Student: The target is a nuclear transport factor 2 family protein from Mesorhizobium: MENLQRKLHMTPQECSRIVKLLEAARINDWDRFKALSDGDFANDQSMREQFDGSRLIIDYDRINLEQQFGFGVNSDGFRLITGRLVPRDDQRQHVILTIYSKNLNDGTFISVWTFHEDLDVSSI

The starting binder is a nanobody: EVQLVESGGGLVQAGGSLRLSCAASGSISGIYLAGWYRQAPGKQRVVVASIASSGTTNYSNSVKGRFTISRDNAKNTVYLQMNSLKPEDTAVYYCWLFDSDYFLYWGQGTQVTVSS

This is the structural model for those sequences.
């Protein structure tokens, strides 16, 4: 049976936040990127390193939220969203952006969980 | 329907260890990206660890150095080795997995309780 979660659309609030996060990365605005995550990073220093590396890889002109992002929703209504962002240089790997999202009474809670290049460390 | 099945949770004394496993109940196309999150009562859901198809790992600050995420691609299984457990690690632990075709799967959660 097909995974019904792939047929759900991201909400306008999720899409807007993702666009703002990617724009902050494009212009190298770490403070704005961090402020756009409603939840704390798992590791601030690690996320800063991820931000510094990942922002340079992404082809911002080819961002396509519908084609590049997938997600699922559990029974509690929280959503896990992951994007696979195309690199500017074909020799680089895609960048993974993982976001936790949950609707609240007066808005949407959006927390950035990961933002890193999908490196194949096993290859030579 | 494919489901993720967590195992290995339970009650453990502070300083102890547990190993969580997360396996698909059926056939999946492989592991593209997988991880664990946890939720304690009254707290937000937070990522614990993640592992990408490349082997790249990511850990929350609170568990780095104590927890290790790994995977067995042949068995489509993800593991979380938890060492030096503390009472603040008490939570329900959930695994999640994006397969190679970009389908997302969820676990039902496994309780980890660390007593002092």
């Amino acid at each position: 049976m097909e995974n019904l979660q792939r047929k759900l659309h991201m909400t306008p609030q999720e899409c807007s936040r993702i666009v703002k996060l990617l724009e902050a990365a494009r212009i190298n605005d770490w403070d704005r990127f961090k402020a756009l995550s409603d939840g704390d990073f798992a590791n601030d220093q690690s996320m800063r390193e991820q931000f510094d590396g990942s922002r340079l890889i992404i082809d911002y002109d080819r961002i396509n939220l519908e084609q590049q992002f997938g997600f699922g929703v559990n029974s509690d209504g929280f959503r896990l969203i992951t994007g696979r962002l195309v690199p500017r240089d074909d020799q680089r790997q895609h960048v993974i952006l993982t976001i936790y999202s949950k609707n609240l009474n007066d808005g949407t809670f959006i927390s950035v969980w990961t933002f890193h290049e999908d490196l194949d460390v096993s290859s030579i | 329907e494919v489901q993720l099945v967590e195992s290995g949770g339970g009650l453990v004394q502070a300083g102890g260890s547990l190993r969580l496993s997360c396996a698909a109940s059926g056939s999946i196309s492989g592991i593209y990206l997988a991880g664990w999150y946890r939720q304690a009562p009254g707290k937000q859901r937070v990522v614990v660890a993640s592992i990408a198809s490349s082997g790249t790992t990511n850990y929350s600050n609170s568990v780095k150095g104590r927890f290790t995420i790994s995977r067995d691609n042949a068995k489509n299984t993800v593991y979380l080795q938890m060492n030096s457990l503390k009472p603040e690690d008490t939570a329900v632990y959930y695994c999640w997995l994006f397969d190679s075709d970009y389908f997302l799967y969820w676990g039902q959660g496994t309780q980890v309780t660390v007593s002092s």

Where do they meet?

Tutor: Mostly on the target's strands. The binder's CDR3 lies over the stretch from target F69 to R84, its framework covers target F78 and W113, and CDR2 reaches target H116, D118 and the helix bearing Q50. Numbering is sequential along each chain. Every structure and outcome here is a computed prediction, not a measurement. Each mutant is built on, and compared with, the best design so far, which we call the reference.

Student: Would you expect Y102E in the binder's CDR3 to destabilise the complex?

Tutor: Yes, the complex is likely destabilised. The tyrosine lies against target Q68, F69, G70 and R84, and hydrogen-bonds to that arginine's backbone. The mutant has no reliable pose. Glutamate might seem a natural partner for arginine, but it probably cannot replace the ring's broad packing.

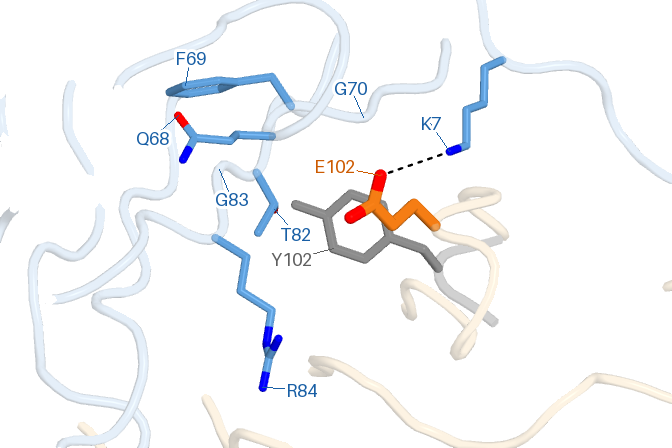
Y102E near target F69, G70 and R84, with the old side chain gray, the new one orange and target residues blue. In every panel, a dashed line is a polar contact in that particular model; only those that persist from model to model count as bonds in the text.

Student: My colleague thinks F98W/D101S/Y102N/L104V binds more poorly than the reference. Is that the prediction?

Tutor: Yes, much more poorly, with no dependable pose. Binder F98 and L104 both pack against target F71 and L80, while D101 makes no lasting contact. Enlarging F98 while shrinking L104 and Y102 may spoil CDR3's fit, though the effects can't be separated.

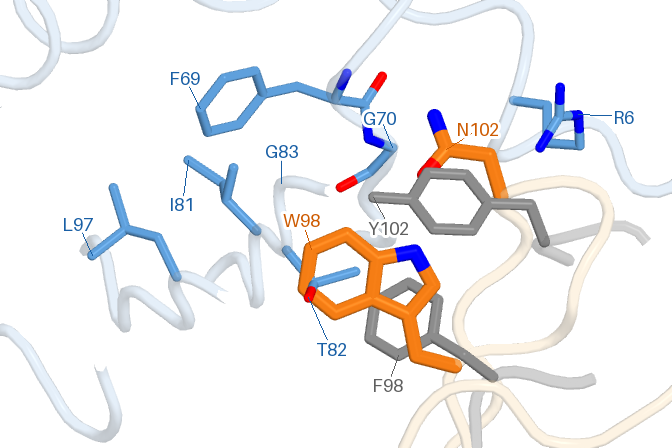
Y102N and F98W laid onto the earlier pose, near target F69, G70 and T82.

Student: Any binding penalty from S29F/T57K/D101G/F103L?

Tutor: Yes, a predicted penalty, and the pose becomes uncertain. Of these binder residues, only F103 has steady contacts, with target N3 and R6. Losing its ring or making CDR3 more flexible with glycine could be responsible.

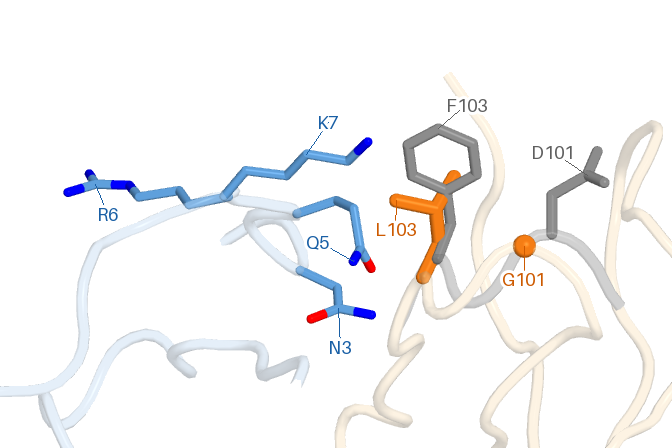
F103L and D101G near target N3 and R6.

Student: Does G55E/L104Q bind less well than the reference?

Tutor: Yes, less well in the prediction, and without a clear pose. Binder G55 only grazes target L119, whereas L104 covers target F71, G72 and L80. A polar amide plausibly suits that greasy patch poorly, although the new charge in CDR2 may contribute.

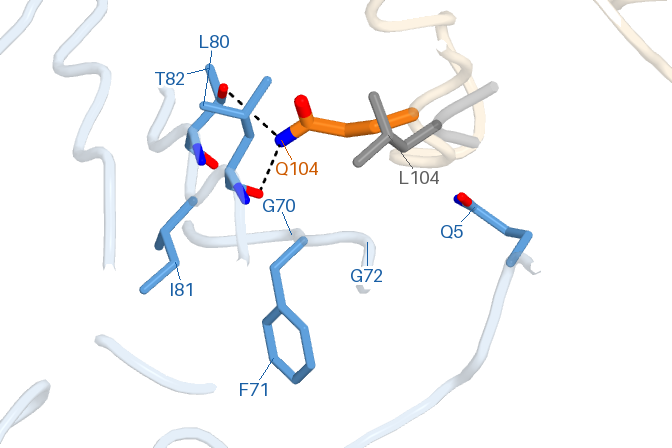
L104Q near target F71, G72 and L80.

Student: Would you expect S54T to loosen the binder's hold?

Tutor: Yes, it is predicted to loosen, leaving no trustworthy pose. This CDR2 serine hydrogen-bonds to target D118 and the backbone of L119 and V121. Threonine keeps the hydroxyl, but its extra methyl may crowd a tight turn.

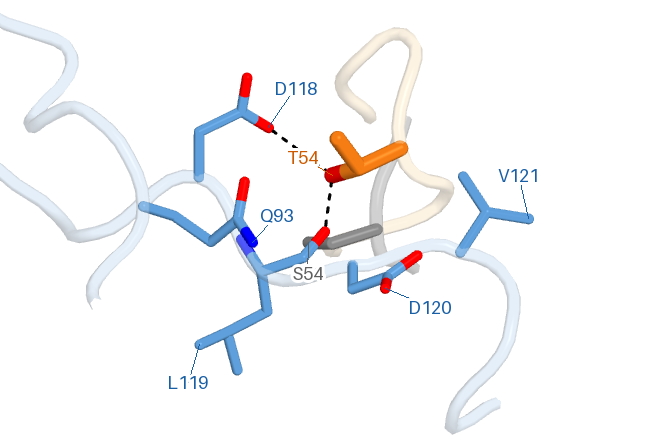
S54T near target D118, L119 and V121.

Student: How would you rate A52S/S100Y for binding?

Tutor: Beneficial, most likely. Binder A52 hardly reaches the target, but serine adds a hydrogen bond to target D118. Position 100 makes no steady contact before or after. The new bond is a plausible cause, though neither change is tried alone. This mutant becomes the reference.

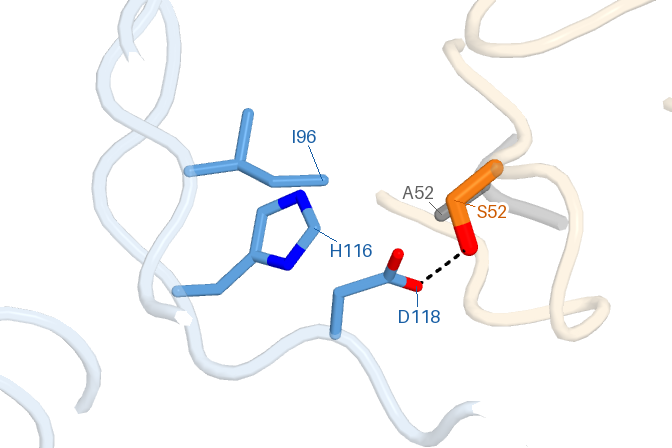
A52S near target I96, H116 and D118.

Student: Should N58Q destabilise the complex?

Tutor: Yes, it is likely destabilised, and badly. The CDR2 asparagine hydrogen-bonds to target Q50 and rests against T114 and H116. Glutamine offers the same amide on a longer arm, perhaps too long for these surroundings, and no convincing pose emerges.

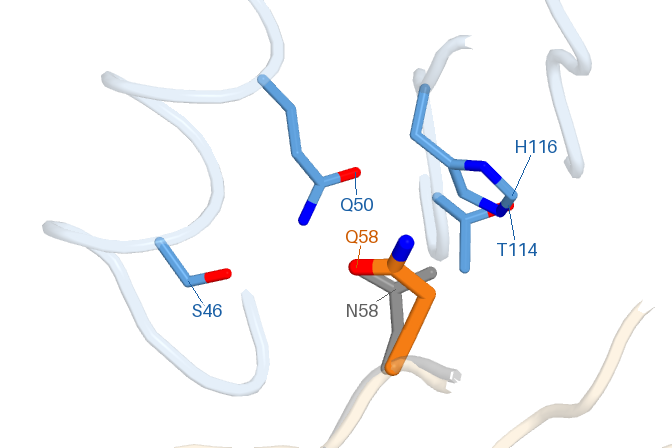
N58Q laid onto the earlier pose, near target Q50, T114 and H116.

Student: My colleague expects Y32I/L33I/T56F/N58Q to bind more poorly than the reference. Your opinion?

Tutor: No, it is predicted to bind far more strongly, and becomes the reference. In CDR1, I32 keeps the contact with target R84 and adds I96, while I33 moves from target I96 to T82. Binder F56 trades threonine's bond to the target L119 backbone for packing on Q50, H116 and V121. Binder Q58 now lies against target A42, W113 and T114, hydrogen-bonding to the W113 backbone. Framework Y37 also gains a bond to target N74.

N58Q alone is unfavourable, so its value seems to depend on its companions. Perhaps F56, by covering target Q50, favours the glutamine's new position.

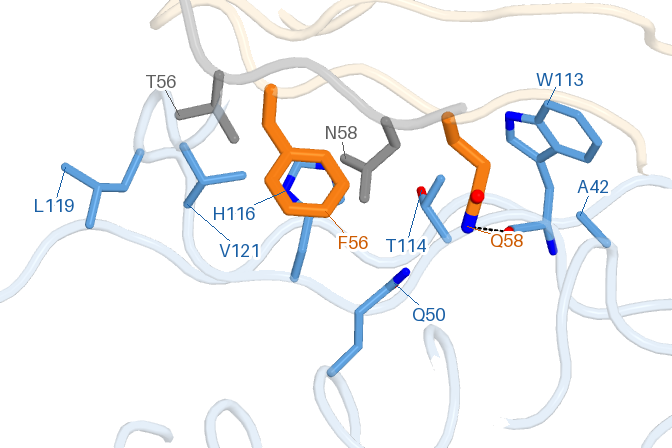
N58Q and T56F near target Q50, W113, T114 and H116.

Student: Any binding penalty from Q58K/F98I?

Tutor: Yes, a large one is predicted, with no settled pose. Lysine replaces the amide bonded to the target W113 backbone with a charge, and isoleucine removes the ring spanning target G70, F71 and L80 to T82. Either could be the cause.

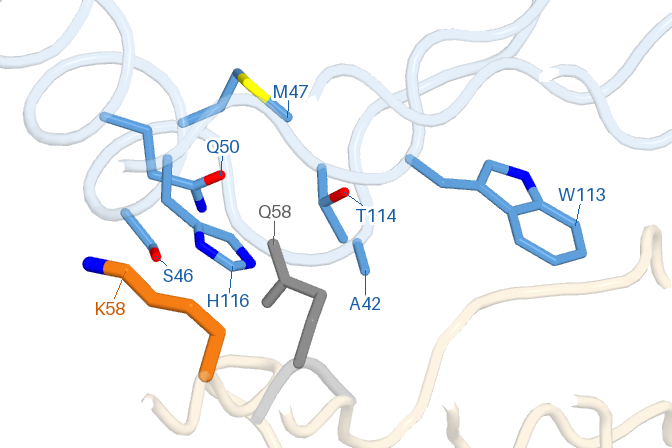
Q58K near target A42, W113 and T114.

Student: Does S50A/G55L/F56I/F103S bind less well than the reference?

Tutor: Yes, much less well in the model, and the pose shifts. Binder A50 cannot keep serine's hydrogen bond to target W113, and S103 loses touch with target Q5. Binder L55 reaches target V121 and I56 still meets Q50 and H116, but framework Y37 and R45 come off target F78. The new packing apparently fails to cover these losses.

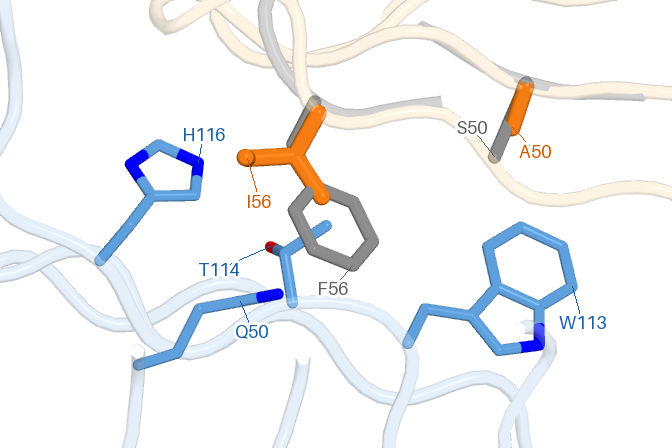
F56I and S50A near target Q50, W113 and H116, with the old binder laid onto the new pose.

Student: Would you expect L104Y to loosen the hold?

Tutor: No, it is predicted to tighten it. The leucine touches target G72 and L80. Tyrosine keeps both, extends over target G70, F71, I81 and T82, and hydrogen-bonds to T82, taking over some of binder F98's contacts. Glycines leave a strand's surface open, which probably suits a flat ring. This is the new reference.

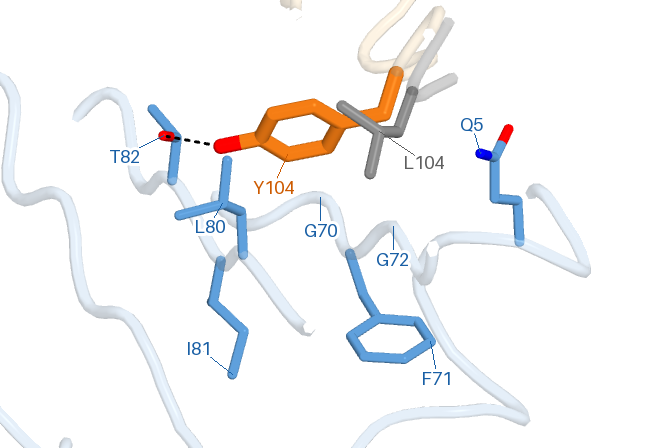
L104Y near target G70, G72, L80 and T82.

Student: Rate S52A/F56T/Q58N/Y104L as a modification to binding.

Tutor: Very harmful, most likely. These return to the starting residues, and the pose shifts. The binder loses their hydrogen bonds to target D118, T82 and the W113 backbone, along with both rings' broad packing. Binder N58 bonds to target S46 and Q50 instead, evidently too little compensation.

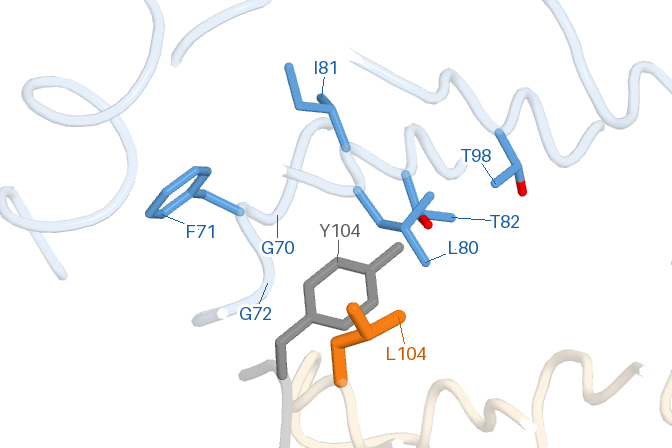
Y104L near target G72, L80 and T82.

Student: Would S50D/S54D/Y59K/Y100F destabilise the complex?

Tutor: Yes, likely severely, and no pose is credible. The two serines hydrogen-bond to target W113 and D118, respectively, and aspartate at 54 would probably repel D118. Binder Y59 only skims the target and binder Y100 rests on target R84, so changes there may contribute too.

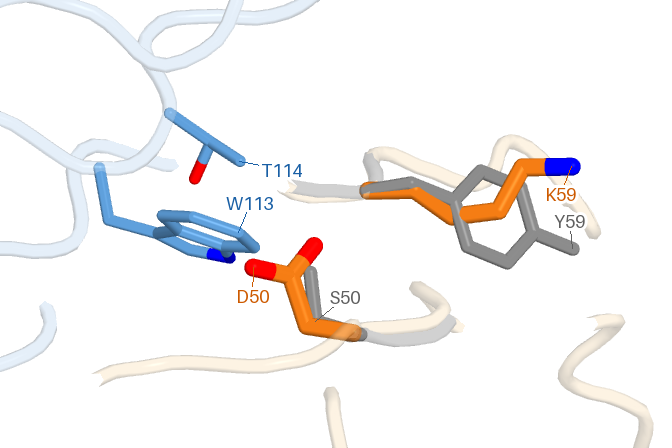
S50D and Y59K laid onto the earlier pose, near target W113 and T114.

Student: Is my colleague justified in expecting poorer binding from I33L/F56T/Q58N/Y102N?

Tutor: Yes, the prediction is far poorer. Binder L33 returns from target T82 to I96, T56 keeps H116 but loses Q50, and N58 swaps the W113 backbone for S46 and Q50. Binder N102 only brushes the strand that tyrosine covers. Framework R45 also ends up near the like-charged target K102, so the damage seems widely spread.

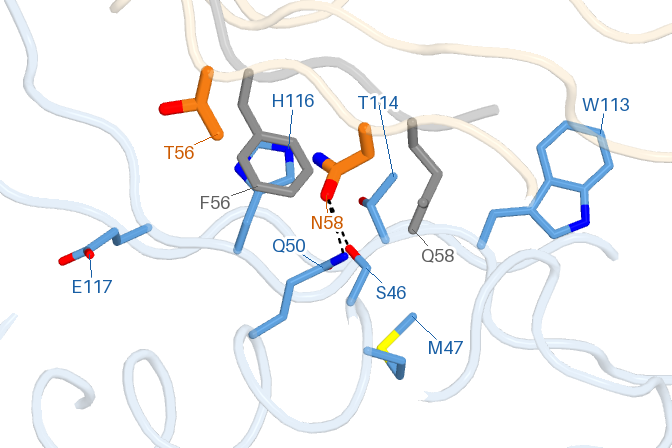
Q58N and F56T near target S46, Q50, W113 and H116.

Student: Any binding penalty from F98A/Y102K/F103Y/Y104R?

Tutor: Yes, a heavy computed penalty, with no reliable pose. Binder F103 has no steady contact by now, but the other three rings cover the target around G70, T82 and R84. Removing them and adding positive charges near that arginine probably undoes the fit.

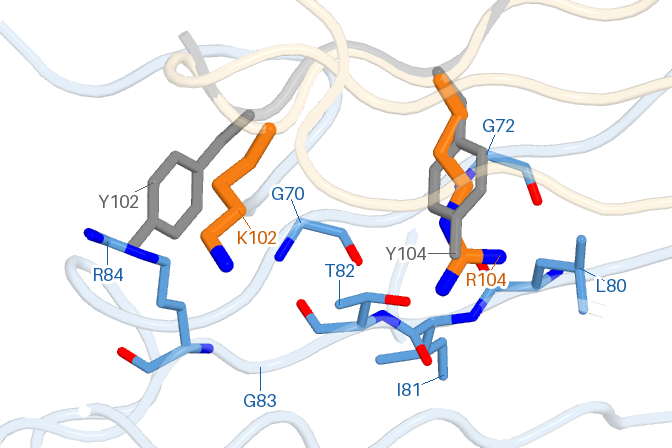
Y104R and Y102K laid onto the earlier pose, near target G70, T82 and R84.

Student: Does the binder's Y100I mutant bind less well than the reference?

Tutor: No, about as well, by prediction. The tyrosine packs against target R84 and isoleucine barely reaches it, so that contact seems dispensable. The reference stays.

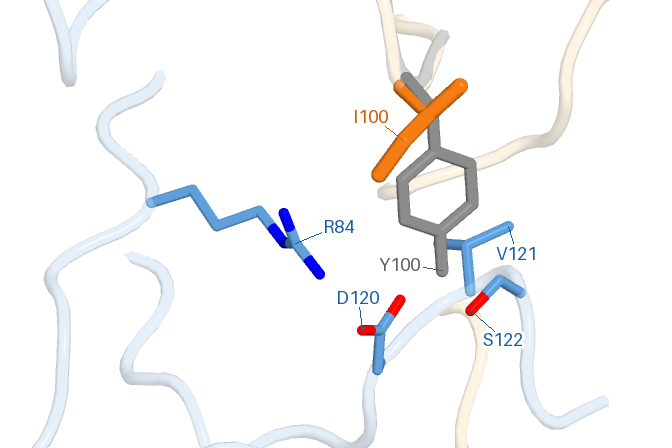
Y100I near target R84.

Student: Would you expect Q58S to loosen the hold?

Tutor: Yes, the modelled hold loosens. Serine appears too short to bond to the target W113 backbone and only grazes S46 and Q50. Framework Y37 also loses its bonds to target N74 and D76. This supports glutamine at 58 with its present neighbours.

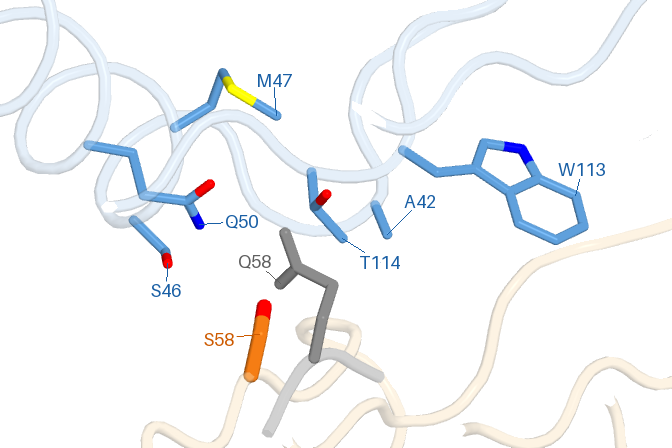
Q58S near target S46, Q50 and W113.

Student: How would you rate the binder change Y100H?

Tutor: Very harmful, most likely. Histidine loses the contact with target R84, although binder S54 gains bonds to the target backbone from D118 to D120. Since isoleucine nearly gives up R84 at no clear cost, the contacts don't explain this result.

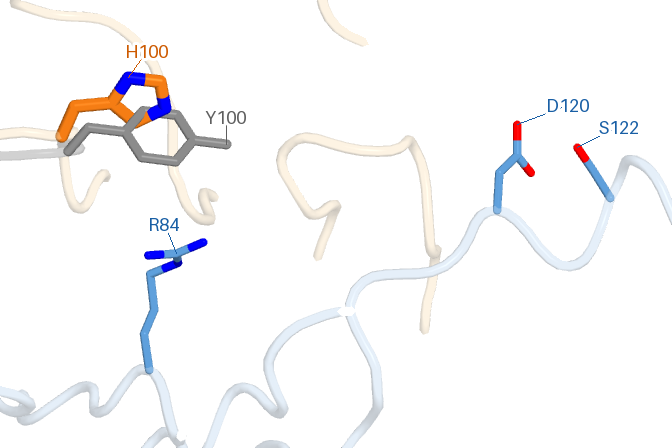
Y100H near target R84 and D120.

Student: Would you expect I32D/F98N/Y102I/F103Y to destabilise the complex?

Tutor: Yes, it is likely greatly destabilised, with no dependable pose. Aspartate puts a charge where binder I32 packs on target R84 and I96, and the rings at 98 and 102 no longer cover target G70. Lost nonpolar packing is a reasonable guess, but no single change can be blamed.

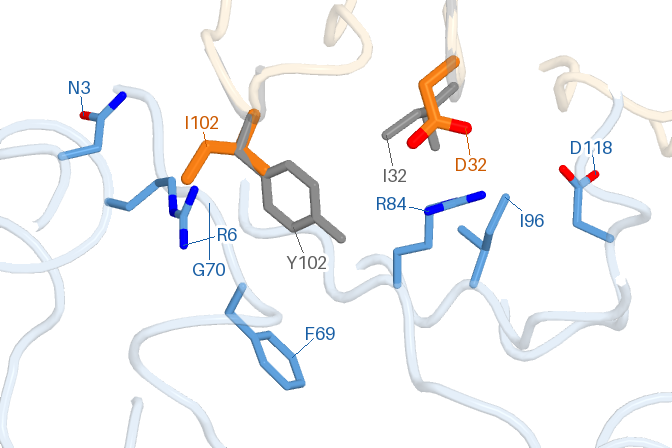
Y102I and I32D laid onto the earlier pose, near target G70, R84 and I96.

Student: Which design comes out best overall?

Tutor: The one carrying Y32I/L33I/A52S/T56F/N58Q/S100Y/L104Y, predicted to bind far better than the start, with a confidently modelled interface: EVQLVESGGGLVQAGGSLRLSCAASGSISGIIIAGWYRQAPGKQRVVVASISSSGFTQYSNSVKGRFTISRDNAKNTVYLQMNSLKPEDTAVYYCWLFDYDYFYYWGQGTQVTVSS

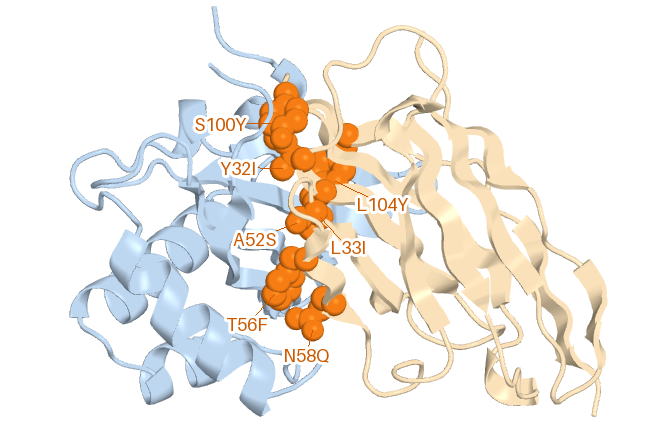
The whole final complex, target pale blue and binder pale orange, with side chains that differ from the start as orange spheres.

Student: So what does this target want from a binder?

Tutor: The predictions favour aromatic CDR3 side chains over the target strands around G70, L80, T82 and R84, especially tyrosines at binder 102 and 104. The evidence for F98 comes only from combined changes. In CDR2, they favour small hydroxyls: binder S52 and S54 facing target D118, and S50 facing target W113. Binder Q58 is favoured in company with F56, I32 and I33, while framework Y37, R45 and V47, never varied, cover target F78.

They disfavour charged or small polar replacements for the CDR3 rings, even modest extra bulk at binder 54, and shortening Q58 once its companions are present. Binder position 100 tolerates tyrosine or isoleucine, but histidine is predicted to be costly.